Variants of a minibinder against 5-hydroxymethyl-dUMP N-hydrolase

The target was chordate 5-hydroxymethyl-dUMP N-hydrolase.

Target sequence: MIHFKGLIFYHYSAGDDVAIHTQDMAWLEESDVVVAEVTQPSLGVGYEIGRAVAWKKRILCLYRPDDGKGLSAMVRGAHDGKNFIVKDYQEPEVPGILKEFLSSS

Starting binder sequence: MIRELTLFVRMDENGEMRVFPIPGDEESIEKNKDFVEKLLTVFDEFYKKGLDKGNVKIVLEYEEEDNQ

Modelled complex:
């Protein structure tokens, strides 16, 4: 369990794949912004990014370039410098990157 | 094995920031603790400054090692 500044981690039981998908999509639709870590390829994360784009969310994609694999063109090529931001990062840079993203809305 | 960590962050009705992991993700949060804490610290700072768009979806993946 993560304890940070008195934050409450709420847990709910989700019985199956349908329930998990439904809850995840409801949260995504309710979100004002999306922050996605995209270093490892993921069908799930790619699906959520696609849905977020369709719902016109502001999206920050964080990529850690430390293995030479490269980031899929489907994500890197979506960068527009305004509403879809792709940033290569190292851990110490994350707070500054996020602050810039949130400030430039 | 690839595992996904998904967090939803919002302000509750009492004015507290709440974090909602997908069920079964507690181990994933612990393994990515430093990254998660950095993100939540920034959102907490912006929330205190009156960020009116406080609902955030955070999605990340990590690979879990099967042997030590």
């Amino acid at each position: 369990m993560i304890h940070f500044k008195g934050l409450i981690f709420y847990h709910y039981s989700a019985g199956d794949d349908v329930a998990i998908h439904t809850q995840d999509m409801a949260w995504l639709e309710e979100s004002d912004v999306v922050v996605a870590e995209v270093t490892q390829p993921s069908l799930g994360v790619g699906y959520e990014i696609g849905r977020a784009v369709a719902w016109k969310k502001r999206i920050l994609c964080l990529y850690r370039p430390d293995d030479g694999k490269g980031l899929s063109a489907m994500v890197r090529g979506a960068h527009d410098g305004k509403n879809f931001i792709v940033k290569d990062y190292q851990e110490p840079e994350v707070p500054g990157i996020l602050k810039e993203f949130l400030s430039s809305s | 094995m690839i595992r996904e960590l998904t967090l939803f962050v919002r302000m509750d009705e009492n004015g507290e920031m709440r974090v909602f992991p997908i069920p079964g993700d507690e181990e994933s949060i612990e393994k990515n603790k430093d990254f998660v804490e950095k993100l939540l610290t920034v959102f907490d700072e912006f929330y205190k400054k009156g960020l009116d768009k406080g609902n955030v979806k955070i999605v990340l993946e990590y690979e879990e090692e099967d042997n030590q």

Every structure and binding outcome described here was computed, and none was measured.

P21I yielded a binder predicted to grip the target less firmly than the starting design. Pro21, on the binder's second strand, had rested against target His11, whereas the isoleucine variant could not be placed with confidence. Proline restricts the backbone, and that restraint may have suited this part of the strand.

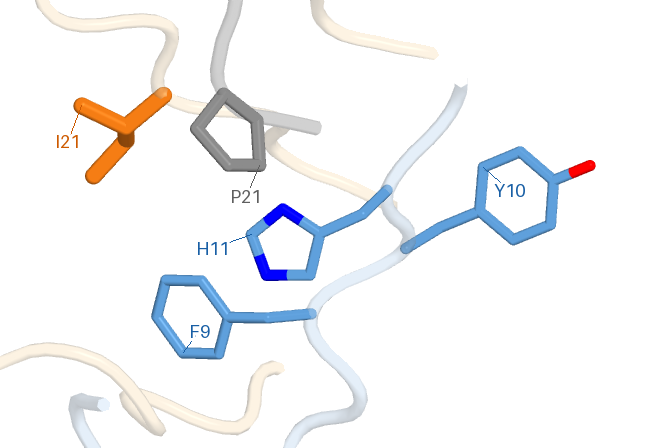
P21I is overlaid on the earlier pose near target Phe9, Tyr10 and His11, with the old side chain gray, the new one orange and target residues blue. Here and below, any dashes link polar atoms that lie close in one sampled model; the discussion ignores those that don't recur across predictions.

The P23I form of the binder was predicted to hold the target less tightly. Pro23, in a binder loop, had only grazed target Tyr12 and Ser13, and the variant gave no reliable complex. Such light contacts did not explain the loss, although the loop's shape may have depended on proline.

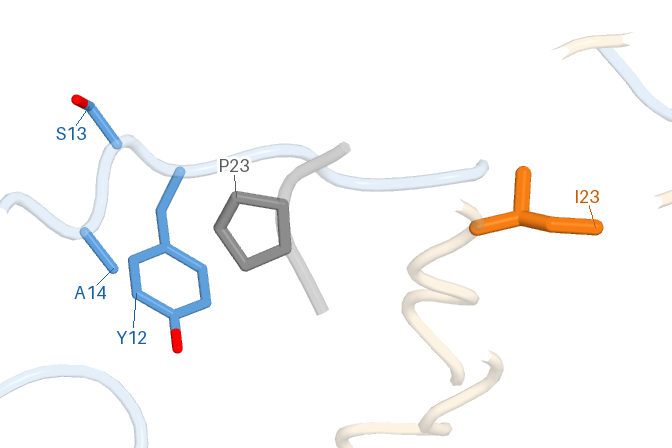
P23I is overlaid on the earlier pose beside target Tyr12, Ser13 and Ala14.

V19Y was predicted to weaken binding. Val19, on the binder's second strand, had made backbone hydrogen bonds with target Ile8 and Tyr10 and leaned against Phe9. With tyrosine, the binding arrangement became uncertain, perhaps because the large ring did not fit where the two backbones ran close together.

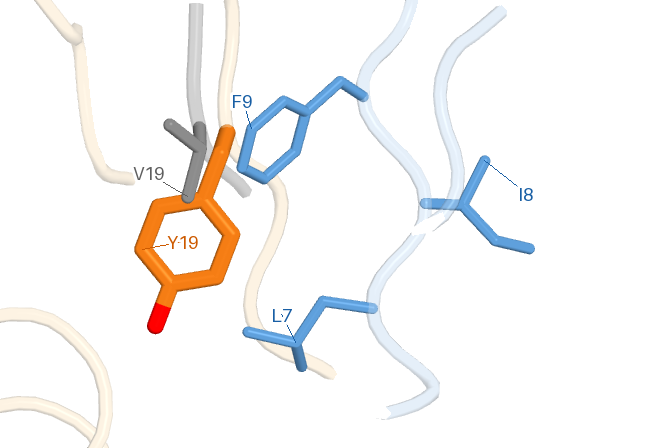
V19Y is shown with target Leu7, Ile8 and Phe9.

T41L gave a binder expected to grip less firmly than the starting design. Thr41, on the binder's helix, had lain against target Phe4. Leucine is ordinarily a good partner for an aromatic ring, but no dependable pose emerged, so its extra bulk may have been hard to accommodate.

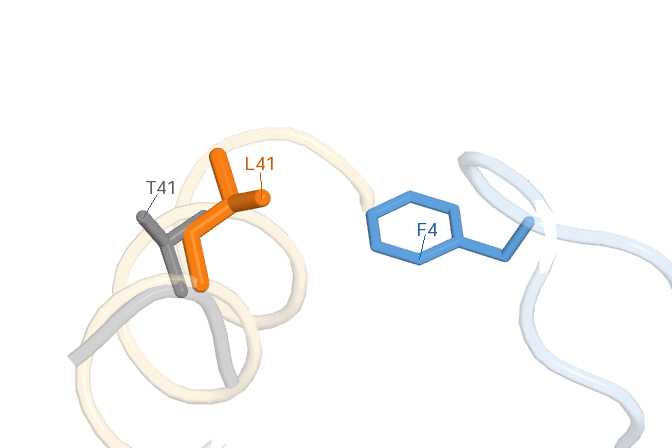
T41L is shown beside target Phe4.

The T6I form was computed to bind less tightly. Thr6, on the binder's first strand, had made only glancing contact with target Asp24 and Glu48, and the variant's position on the target was unresolved. A hydroxyl group plausibly suited these acidic neighbors better than a pure hydrocarbon did.

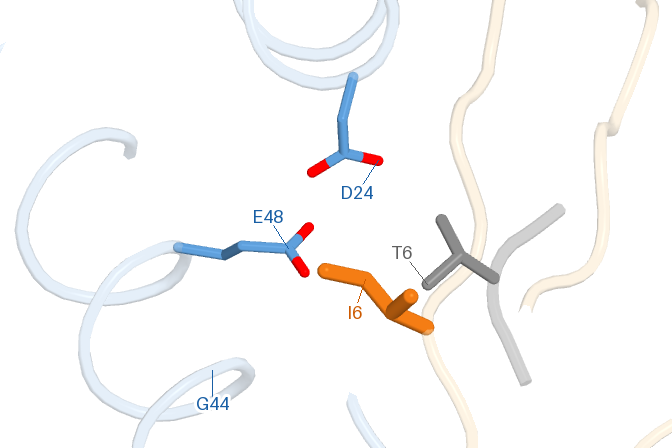
T6I is laid onto the earlier pose near target Asp24, Gly44 and Glu48.

In the calculations, K53D weakened binding. Lys53, in a binder loop, had just reached target Asp32, and the variant could not be docked convincingly. Aspartate may have turned a mild attraction between opposite charges into repulsion.

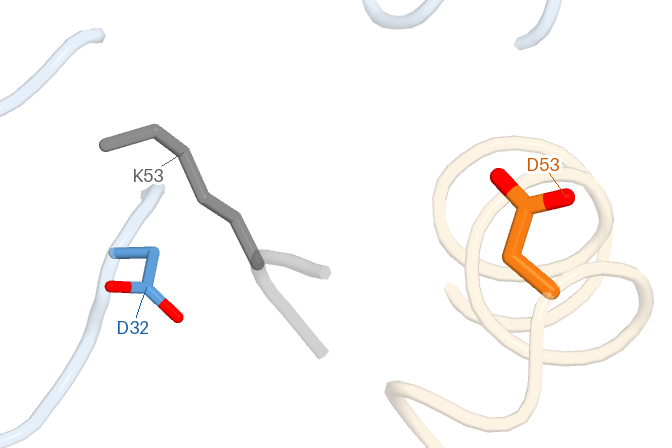
K53D is laid onto the earlier pose beside target Asp32.

E45Y produced a binder with a weaker predicted grip than the starting design. Glu45, on the binder's helix, had formed a salt bridge with target Lys99. Uncharged tyrosine cannot replace that pairing, a likely reason for the loss, though the variant's model was too uncertain to show its contacts.

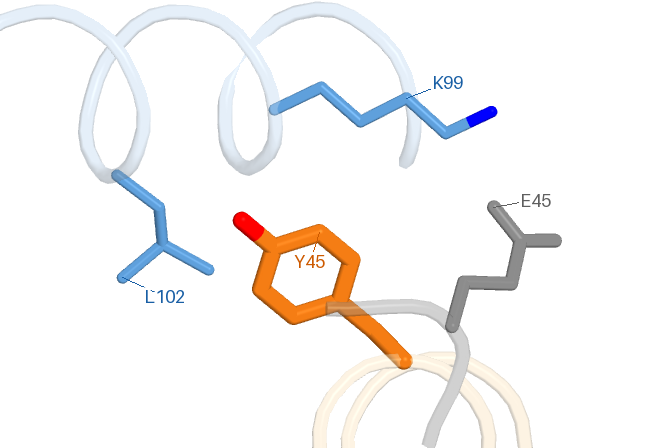
E45Y is overlaid on the earlier pose near target Lys99 and Leu102.

The I58L form was predicted to grip less tightly. Ile58, on the binder's third strand, had only brushed target Val35, and leucine gave no trustworthy complex. The contacts offered little explanation, but isoleucine favors strands more than leucine does and may have steadied the binder's own fold.

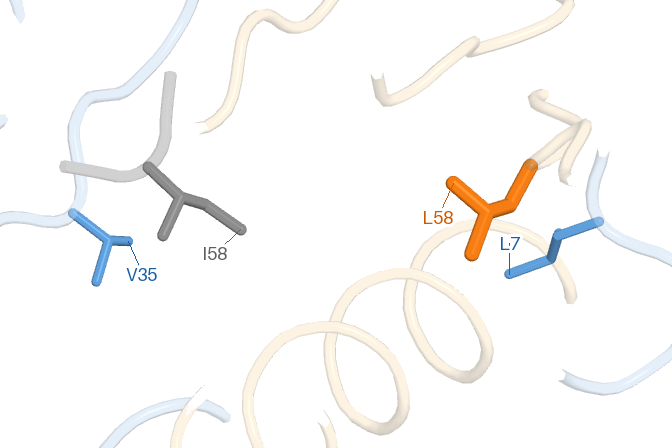
I58L is overlaid on the earlier pose near target Leu7 and Val35.

F43N was predicted to reduce binding. Phe43, on the binder's helix, had nestled against target Leu98 and Leu102, while the asparagine variant found no well-defined placement. A small polar amide was probably poor cover for these leucines. The starting sequence remained the best design so far.

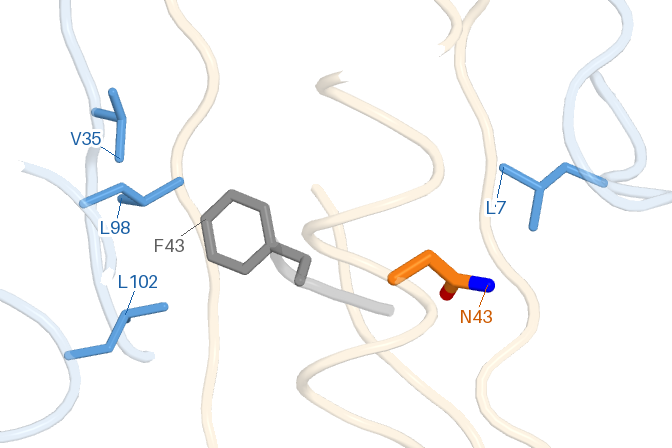
F43N is laid onto the earlier pose among target Leu7, Val35, Leu98 and Leu102.

I22L yielded a binder predicted to grip more firmly than the starting design, and the change was carried forward. In this binder loop, isoleucine had leaned on target Trp27 alone, whereas leucine also met Ile20, Gln23 and Asp24. Branching farther from the backbone apparently let it lie better along the target helix. Elsewhere, binder Asn55 gained a backbone hydrogen bond with target Val33, while binder Glu4 lost contact with target Val45 and binder Lys57 lost its hydrogen bond to target Ser31.

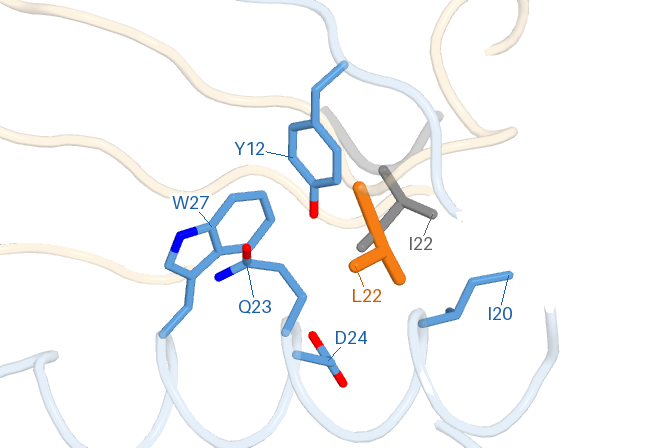
I22L is shown with target Ile20, Gln23, Asp24 and Trp27.

The K38E form was modelled as binding less tightly than the best design so far, which now carried I22L. Lys38, on the binder's helix, had lain across target Val94 and Pro95, but glutamate kept only Pro95. Binder Phe43 also lost target Leu98, although binder Leu40 gained target Phe9. Lysine's longer hydrocarbon stem may have covered this patch better, and a negative charge may have been unwelcome near target Glu91.

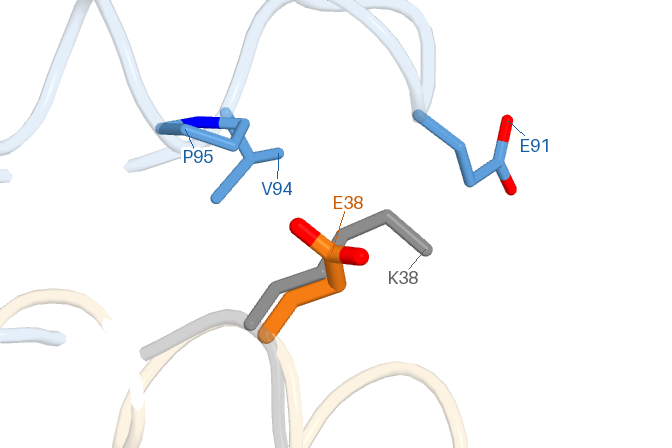
K38E is shown with target Glu91, Val94 and Pro95.

L22K was predicted to weaken binding. The binder's leucine had fitted against target Ile20, Gln23, Asp24 and Trp27, whereas lysine merely skimmed Tyr12, Ile20 and Asp24 and formed no salt bridge. Binder Ile2 and Phe8 also lost contact with target Gln40 and Ser31, respectively. The site seemed to reward nonpolar shape more than an opposite charge, and Leu22 was kept.

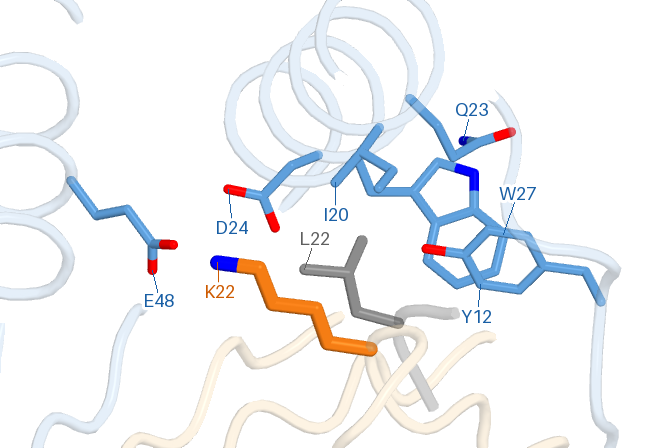
L22K is shown with target Tyr12, Ile20, Gln23, Asp24 and Trp27.

F43Q gave a binder expected to grip far less firmly than the best design so far. It removed the helix ring that had covered target Leu98 and Leu102, and no credible bound arrangement remained. Since glutamine and the shorter asparagine both lost ground, the position probably needed hydrophobic bulk.

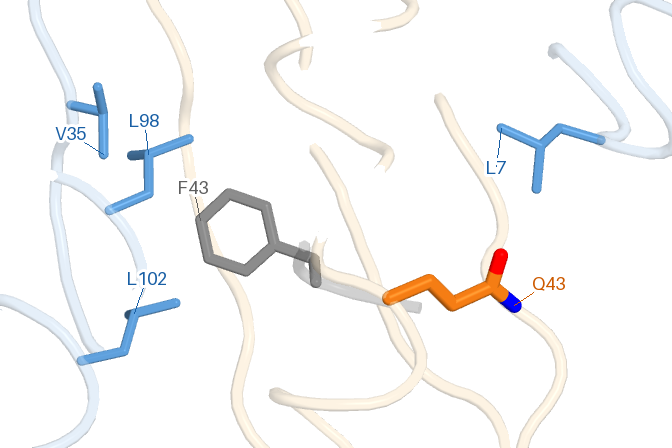
F43Q is shown among target Leu7, Val35, Leu98 and Leu102.

The K57A form was computed to hold the target less tightly. Lys57, on the binder's third strand, had made salt bridges with target Asp24 and Glu48 and pressed against Asp24, Trp27 and Leu28. Alanine kept only the backbone hydrogen bonds with target Val33 and Val35. Among other shifts, binder Phe8 traded target Glu30 and Ser31 for Asp24 and Leu28, and binder Leu22 lost target Ile20. The methyl group probably left a gap that its neighbors filled poorly.

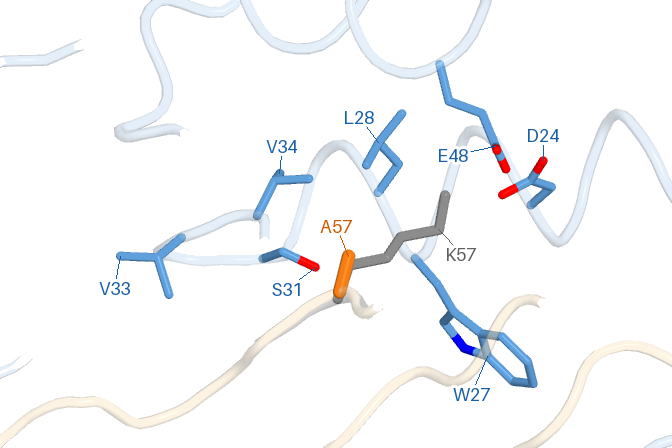
K57A is shown with target Asp24, Trp27, Leu28, Val33 and Glu48.

K57L was predicted to strengthen binding greatly, and it was carried forward with I22L. Leucine gave up both of lysine's salt bridges but kept the contact with target Leu28 and the backbone pairing with Val33 and Val35, and its backbone regained the hydrogen bond to target Ser31. Binder Arg10 lost its salt bridge with target Glu30, and binder Phe8 lost target Ser31. The contacts alone did not explain so large a gain. Read alongside alanine, the result suggested a site that needed filling, which leucine could do without the cost of drawing a charge out of water.

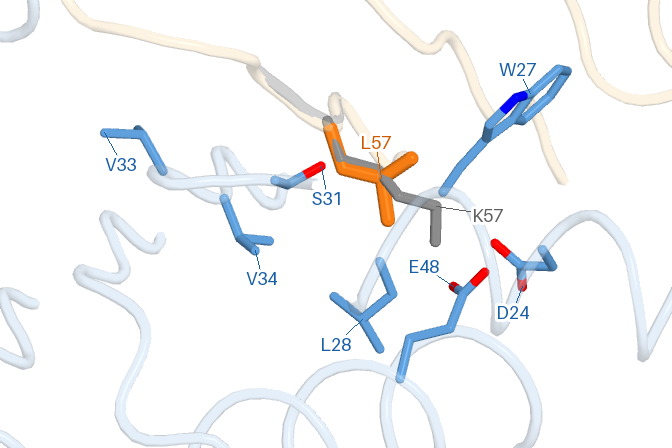
K57L is shown with target Asp24, Trp27, Leu28, Val33 and Glu48.

E61A yielded a binder predicted to grip far more firmly than the best design so far, and it too was retained. Glu61, on the binder's third strand, had sat against target Ser42 and Val45, while alanine made only faint contact with these and with Glu37 and Gln40. Removing an acid near target Glu37 may have relieved repulsion or crowding. The binder's second strand also adjusted: Arg18 met target Phe9, Val19 gained a backbone hydrogen bond with target Leu7 and contact with Ile8, and Phe20 left target Tyr10. Some of the benefit may therefore have arisen away from the change.

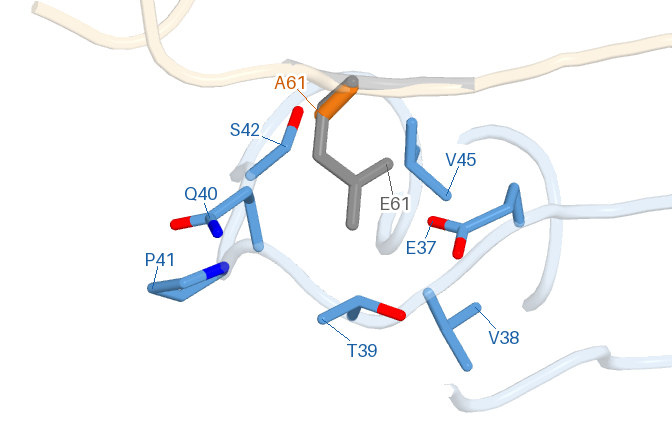
E61A is shown with target Glu37, Gln40, Ser42 and Val45.

The E4Y form was predicted to grip less tightly. Glu4, on the binder's first strand, had been hydrogen bonded to target Ser42 and the backbone of Gly44, and tyrosine instead rested on Gly44 and Val45. On the second strand, binder Arg18 and Phe20 turned to target Tyr10, while binder Val19 lost its bond with target Leu7 and moved from Ile8 to Phe9. The ring's contacts apparently did not repay the lost hydrogen bonds, and Glu4 stayed.

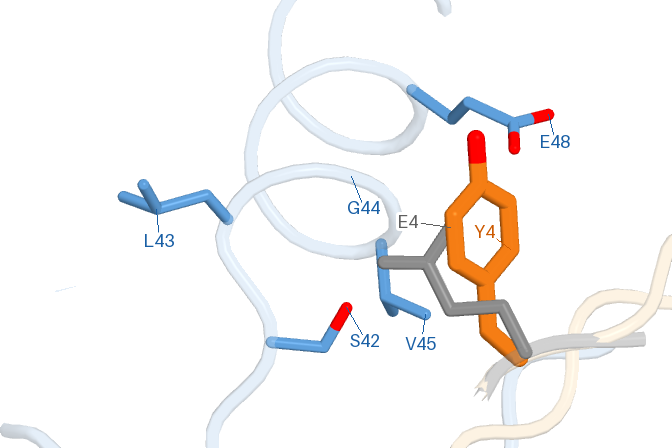
E4Y is shown with target Ser42, Gly44, Val45 and Glu48.

The best design overall combined I22L, K57L and E61A. It had a confidently modelled interface and was predicted to bind far better than the starting design.

Final binder sequence: MIRELTLFVRMDENGEMRVFPLPGDEESIEKNKDFVEKLLTVFDEFYKKGLDKGNVLIVLAYEEEDNQ

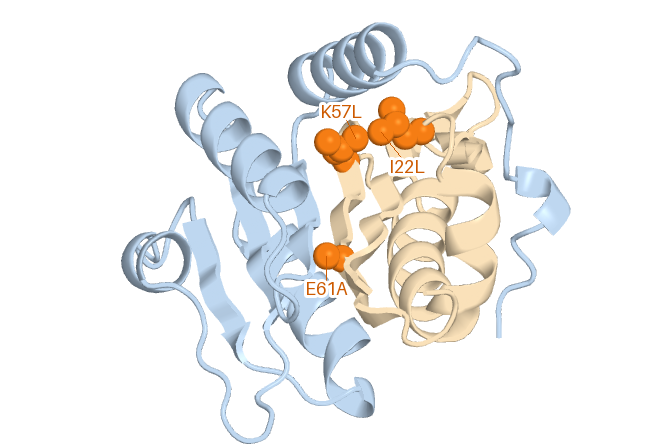
The whole final complex is shown with the target pale blue, the binder pale orange and the side chains that differ from the start as orange spheres.

The predictions favored a binder that paired backbones with the target and surrounded that pairing with well-fitted nonpolar side chains. In the final model, binder Asn55, Leu57 and Val59 bonded along target Asp32 to Glu37, and binder Val19 paired with target Leu7 and Phe9. On the binder's helix, Phe35, Leu39, Val42, Phe43 and Phe46 covered a surface including target Val94, Leu98 and Leu102, though of these only position 43 was varied. Leucine was the best residue tried at binder positions 22 and 57, facing the target helix from Ile20 to Leu28, and small, neutral alanine was preferred to glutamate at 61.

Polar binder residues were favored where they had suitable partners: Glu4 at target Ser42 and Gly44, Thr6 at target Glu48, and Glu45 at target Lys99. The predictions argued against amides at binder position 43, lysine at 22, alanine or lysine at 57, acids in place of Lys38 or Lys53, and the bulkier residues tried at 19 and 41. They also favored keeping binder Pro21, Pro23 and Ile58, whose modest contacts may have understated their role in holding the binder's shape.